The target is a DUF4250 domain-containing protein from Verrucomicrobiae.

Target sequence: MNLRAFETIHPDLLPGLVNTSLRNDCEDLEDLCRTHDLDQEFVEARLGELGYAYVEGLRQFRQSPINRTGDSLPLRPSTDSTSQ

Starting minibinder: PPVGEEEVVDMILKVNELYNKGKIDEDIIEKLKNMLKKISDDIDPDIKDALKILIRLAEEKLA

Structure prediction before any mutation:
């Protein structure tokens, strides 16, 4: 998988593409960014706009609660984890 | 034979470029839908989901 044009990839496509690369092609987020010459903070920020955060123990991006509202349940995106 | 993961990823990246240039048409959407029908059952679900999302984005672009 080639992510060289990361900035041109539509954000909604990124979680699937990045998580697949982390699972199959790279060891972790740092390795992925090094391989594709990407800024790790930029990658995290881009997926963060979609509500995804990198979980080091899983080496995957997962949708996480919004920290600004504390312990409240996060807003439910319409198409994120299950198709309805 | 079923379409493999590498072929699906290549198509996603190609169509994303066309999406950015505003060059999505019904032929491209049909190609994506045909690919979705042909993908292997054991393909990475994250890639299958990415393809479904791209189809939705392309349809919205045309609407």
């Amino acid at each position: 998988m080639n992510l060289r044009a990361f900035e041109t990839i539509h954000p909604d496509l990124l979680p699937g593409l990045v998580n697949t690369s982390l699972r199959n092609d790279c060891e972790d987020l740092e390795d992925l960014c090094r391989t594709h010459d990407l800024d790790q903070e930029f990658v995290e920020a881009r997926l963060g706009e979609l509500g995804y955060a990198y979980v080091e123990g899983l080496r995957q991006f997962r949708q996480s609660p919004i920290n600004r509202t504390g312990d409240s349940l996060p807003l439910r995106p319409s198409t994120d984890s299950t198709s309805q | 034979p079923p379409v493999g993961e590498e072929e699906v990823v290549d198509m996603i990246l190609k169509v994303n470029e066309l999406y950015n240039k505003g060059k999505i048409d019904e032929d491209i959407i049909e190609k994506l839908k045909n690919m979705l029908k042909k993908i292997s059952d054991d393909i990475d679900p994250d890639i299958k989901d990415a393809l479904k999302i791209l189809i939705r984005l392309a349809e919205e672009k045309l609407a």

All structures and binding changes here are computed predictions, not lab measurements.

Trial 1 is L54P, and the predicted affinity declines. Position 54, in the binder's third helix, packs against target L13 with either residue, but binder D46 loses its salt bridge to target R23 and its contact with G16. Proline cannot donate a backbone hydrogen bond, so it may distort this helix. Gains along helix 1 do not compensate, and the starting design remains the current lead.

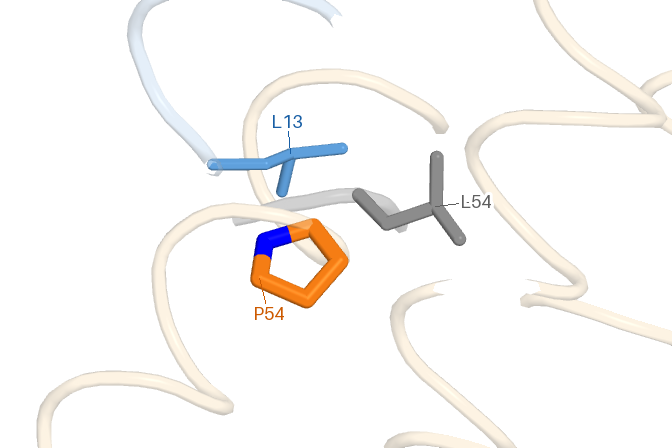
L54P beside target L13, with the old side chain gray, the new one orange and target residues blue. Here and below, any dashes link polar atoms that lie close in one sampled model; a bond that most other predictions lack is treated as absent in the text.

Trial 2 introduces N16V, Y19L, D46E and L54A, and binding is expected to weaken. In helix 1, valine cannot make N16's hydrogen bonds to the backbone of target T8 and H10, and L19 loses the tyrosine's contact with that histidine. In helix 3, E46 trades the salt bridge with target R23 for a hydrogen bond to target N19, while A54 hardly reaches target L13. Any of these losses could contribute.

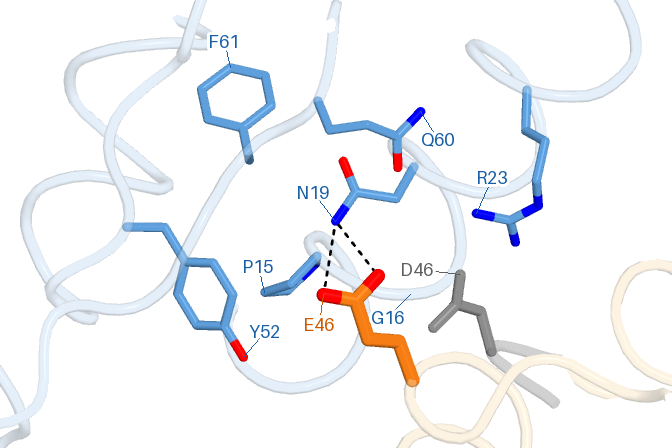
D46E with target P15, G16, N19, R23, Y52, Q60 and F61.

In trial 3, the L32M variant is predicted to perform on par with the current lead. Neither side chain at this helix 2 position holds a contact with the target, and the edit is not kept.

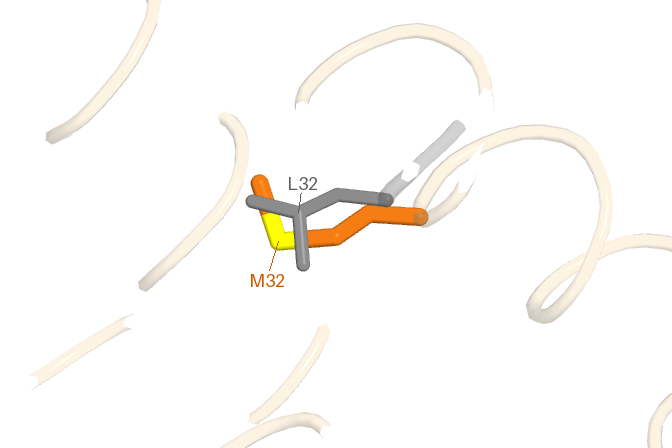
L32M, with no target residue near enough to show.

Trial 4 is V9A, and per the model, binding moves upward. Alanine keeps valine's contact with target M1. Elsewhere, binder E5 gains a salt bridge to target R23 and binder I12 reaches target L13, while binder Y19 and I47 lose their packing on target H10 and T20, respectively. Binder E6 also comes close to the like-charged target D25. The smaller side chain may let helix 1 settle more comfortably, and this variant becomes the current lead.

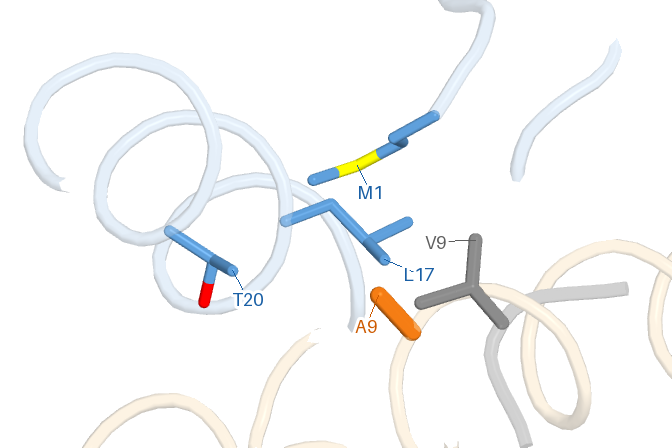
V9A with target M1, L17 and T20.

With I47M and I53V in trial 5, engagement with the target likely fades. Both helix 3 positions keep their partners: M47 lies against target G16 and L17 and adds T20, while V53 still touches target D12 and L13. However, binder D46 again loses target G16 and the R23 salt bridge, a plausible cost that cannot be assigned to either edit alone.

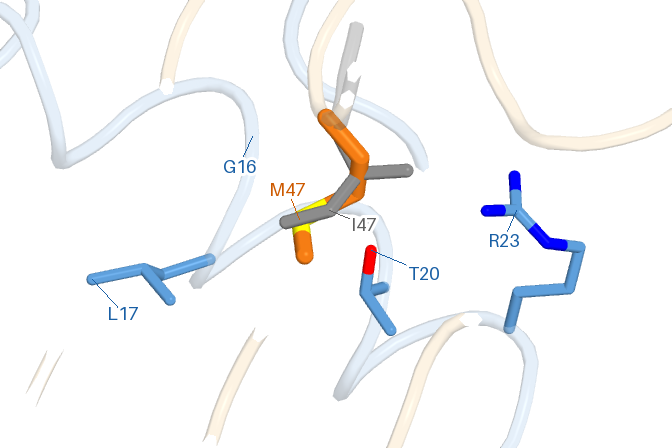
I47M with target G16, L17, T20 and R23.

For D10E in trial 6, the computed affinity holds steady. The aspartate in helix 1 only grazes target M1, whereas the longer glutamate hydrogen-bonds to its backbone. A bond to a chain end, which is often mobile, may be worth little, and the current lead is unchanged.

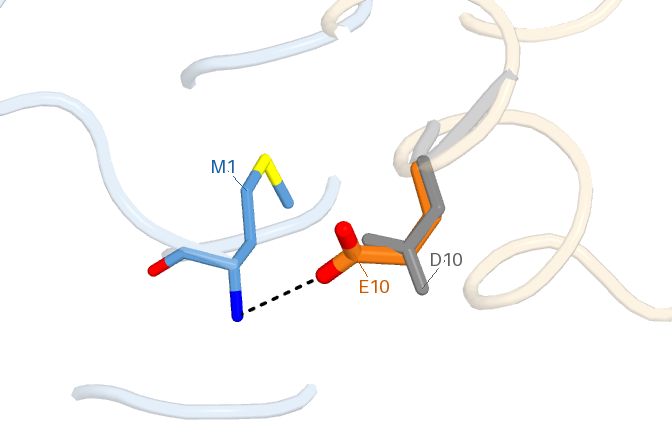
D10E beside target M1.

If K61R is introduced, as in trial 7, binding is expected to stay about the same. This swap near the end of helix 3 preserves the charge, and neither residue engages the target. It is not carried forward.

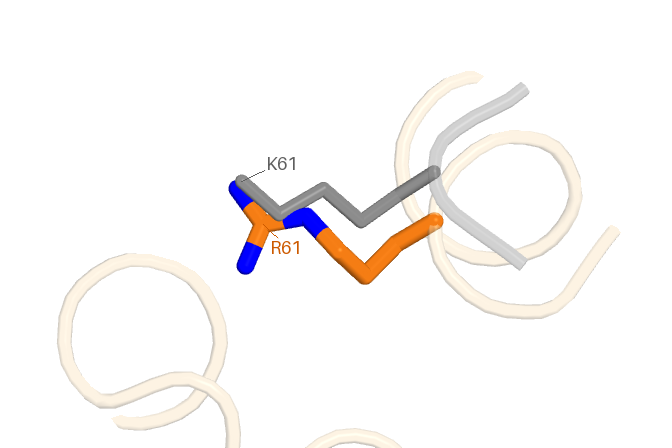
K61R, with no target residue within drawing range.

Trial 8 combines A9W, D10W, Y19T and L57Q, and the variant is predicted to perform far worse than the current lead. The model cannot place it reliably, so the new contacts are unknown. In the lead, binder A9 touches target M1, with D10 just brushing it, and binder L57 rests on target H10, with Y19 barely in reach. Tryptophan may be too bulky where alanine outdid valine, though the other edits could share responsibility.

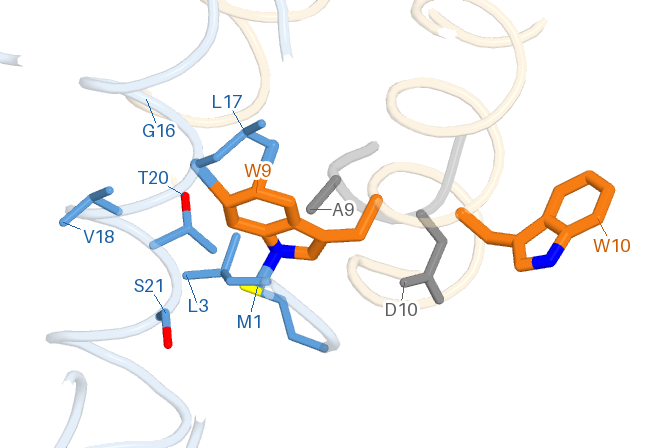
A9W and D10W with target M1, L3, G16, L17, V18, T20 and S21.

Trial 9 makes V3P, A9V, D27K and K31R, and modelled binding moves downward. Binder positions 3, 27 and 31 have no lasting target contact before or after. V9 still touches target M1, but the shifts of trial 4 reverse, including the salt bridge from binder E5 to target R23 and the packing of binder I12 on target L13. That fits a preference for alanine at position 9, although this trial does not isolate it.

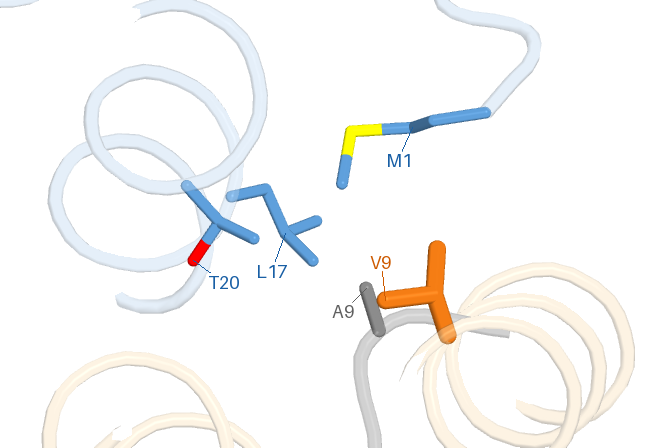
A9V with target M1, L17 and T20.

With K48I in trial 10, engagement likely remains steady. Although position 48 neighbors the interface residue I47 in helix 3, neither lysine nor isoleucine holds on to the target. The added hydrophobic surface finds no partner, and the edit is left behind.

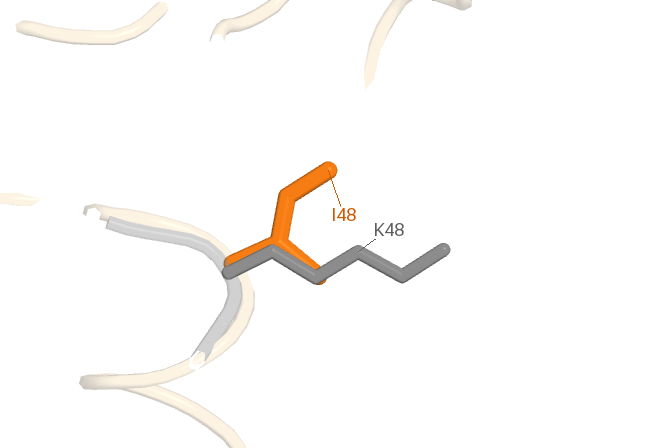
K48I, with no target residue close enough to appear.

Trial 11 brings D10A, E17D, K33R and D42G, and the predicted affinity declines. Of these binder residues, only D10 touches the target at all, and alanine gives up that faint contact with M1. Binder L13 also loses target M1 and L17, while binder Y19 and I47 regain target H10 and T20. The contacts do not clearly explain the decline.

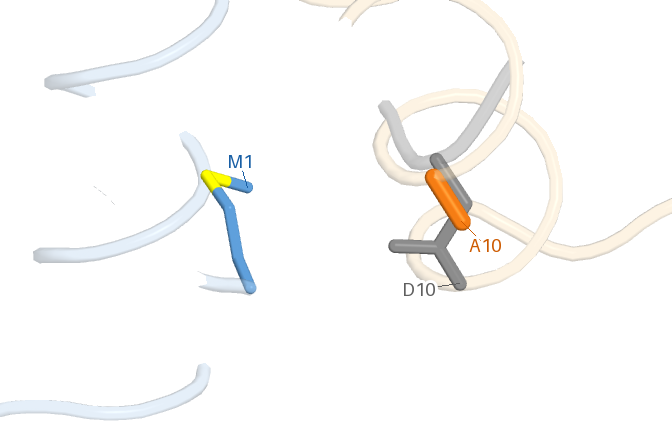
D10A beside target M1.

If E5F, I12S, L13A and L57R are introduced, as in trial 12, binding is expected to weaken sharply. No reliable bound arrangement emerges. In the lead, binder E5 bonds to target R23 and N24, binder I12 and L13 together cover target M1, I9, L13 and L17, and binder L57 rests on target H10. Shrinking both I12 and L13 probably strips away much of the hydrophobic contact, though neither is tested separately.

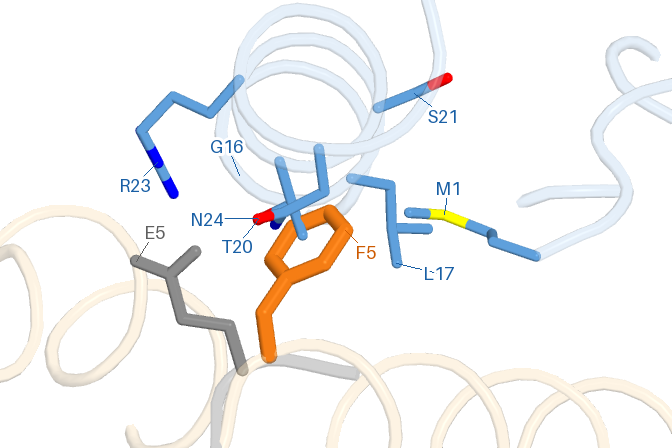
E5F, laid onto the earlier design's pose, with target M1, G16, L17, T20, S21, R23 and N24.

In trial 13, the variant carrying L54V and L57E is predicted to match the current lead. V54 still packs against target L13. E57 keeps leucine's contact with target H10 and adds a hydrogen bond to it, but also places a negative charge near target D12. These effects may cancel, and neither edit is kept.

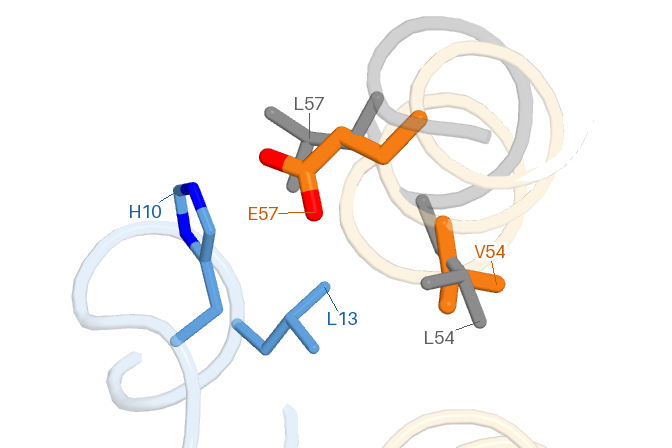
L57E and L54V with target H10 and L13.

Trial 14 is N16R, I47V, A50L and L57M, and per the model, binding drops steeply. The variant has no dependable pose from which to read contacts. Arginine replaces the compact asparagine that bonds to the backbone of target T8 and H10, and leucine adds bulk where binder A50 skims target L13 and G16. Either could crowd the interface. The edits at 47, facing target G16 and L17, and 57, facing H10, are more conservative, but their effects cannot be separated.

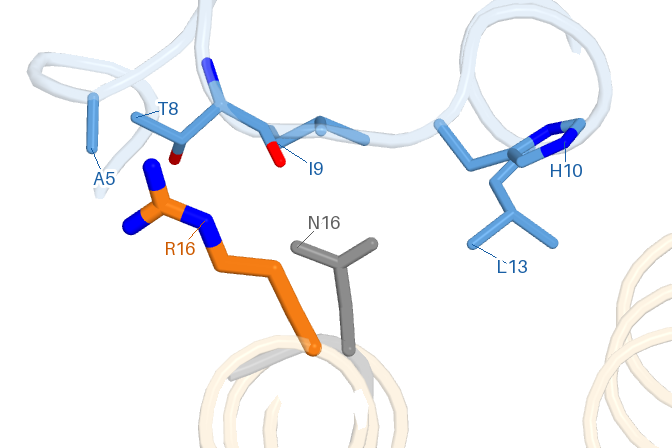
N16R, laid onto the earlier design's pose, with target A5, T8, I9, H10 and L13.

With E5T, D10E, K23L and D27R in trial 15, engagement likely intensifies. T5 gives up the glutamate's bonds to target R23 and N24 and only brushes T20 and N24. Binder positions 10, 23 and 27 make no lasting target contact. Meanwhile, binder D44, in the loop before helix 3, gains a hydrogen bond and packing with target T20, and binder Y19 returns to target H10, though binder I12 and L13 lose some hydrophobic contacts. The benefit may come from this reseating, but no single edit can be credited. The whole set passes into the current lead.

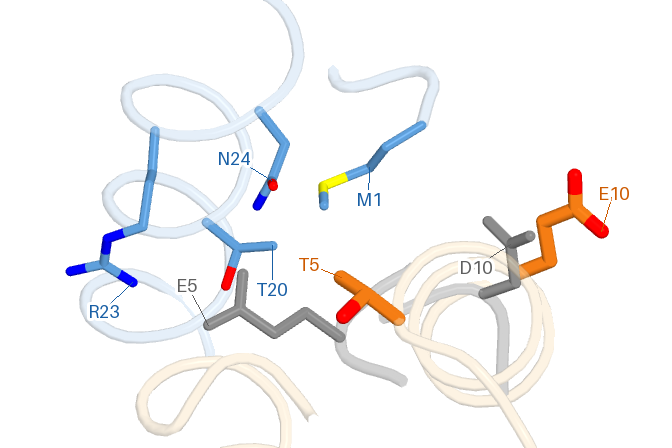
E5T and D10E with target M1, T20, R23 and N24.

For trial 16, with E6A, A50D, L54M and L57V, the computed affinity holds steady. A6 loses the glutamate's hydrogen bond to the backbone of target M1, but also its likely repulsion with target D25. D50 keeps the contact with target G16, adds L13 and hydrogen-bonds to the L17 backbone. M54 stays on target L13, while V57 keeps target H10 but lets go of L13. Gains and losses may balance, and the current lead stands.

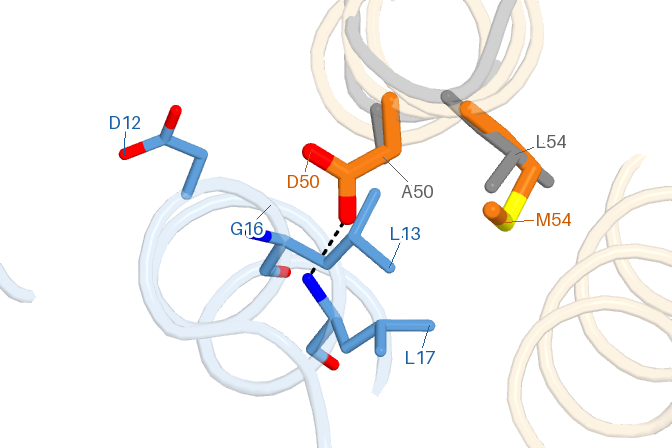
A50D and L54M with target D12, L13, G16 and L17.

If K14R and I47V are introduced, as in trial 17, binding is predicted to improve. Position 14 in helix 1 has no steady target contact with either residue. V47 keeps isoleucine's packing and backbone hydrogen bond with target T20. The smaller side chain might fit more easily, but the contacts do not explain the gain or show which edit supplies it. Both are kept.

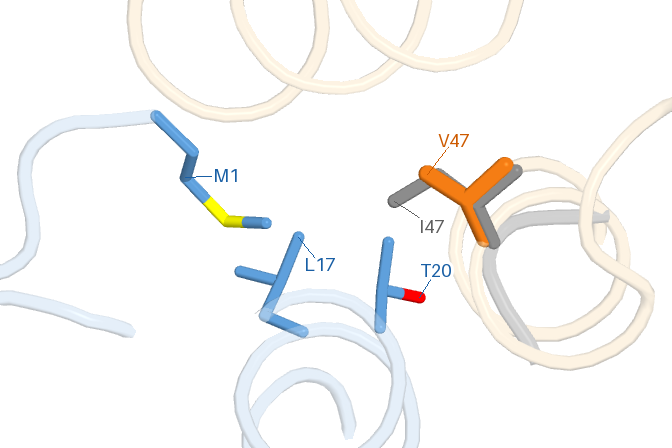
I47V with target M1, L17 and T20.

This variant is the best overall, and is predicted to bind far better than the starting design. It carries E5T, V9A, D10E, K14R, K23L, D27R and I47V.

Final minibinder: PPVGTEEVAEMILRVNELYNKGLIDERIIEKLKNMLKKISDDIDPDVKDALKILIRLAEEKLA

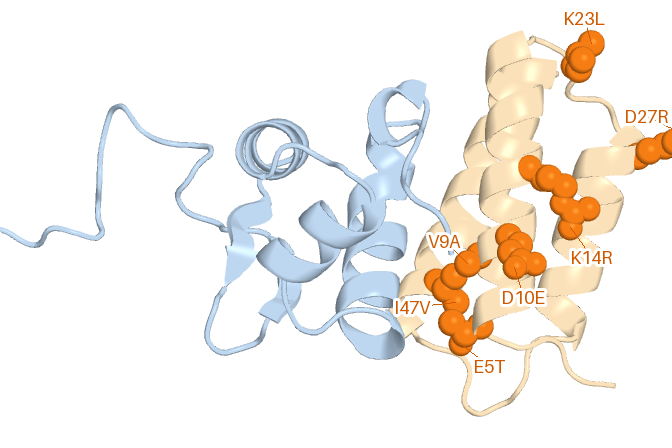
The final complex, with the target pale blue, the binder pale orange and side chains that differ from the start as orange spheres.

The predictions favor a binder that covers the target's hydrophobic I9, L13 and L17 with aliphatic side chains, here at binder positions 12, 13, 53, 54 and 57. Position 54 tolerates valine or methionine in the combinations tried, while variants with proline or alanine there fare worse. Binder position 9, facing target M1, favors a small residue, and alanine there is the only gain traced to a single edit. Valine at 47 suits target T20 in the best design.

Polar contacts flank this patch. At one end, binder N16 and N20 hydrogen-bond to the target backbone around T8 and H10, while Y19 and L57 pack against the histidine. At the other, binder D44 and D46 pair with target R23, and D44 also bonds to target T20 and N24. The predictions favor keeping these short amides and acids: the variants seen to lose the D46 salt bridge all fare worse, whereas the one from E5 proves dispensable.

The predictions argue against proline within helix 3 and, less certainly because the edits come in groups, against bulky residues at 9, 16 or 50 and against shrinking 12 and 13 together. Single swaps away from the interface, at 32, 48 and 61, bring no predicted benefit.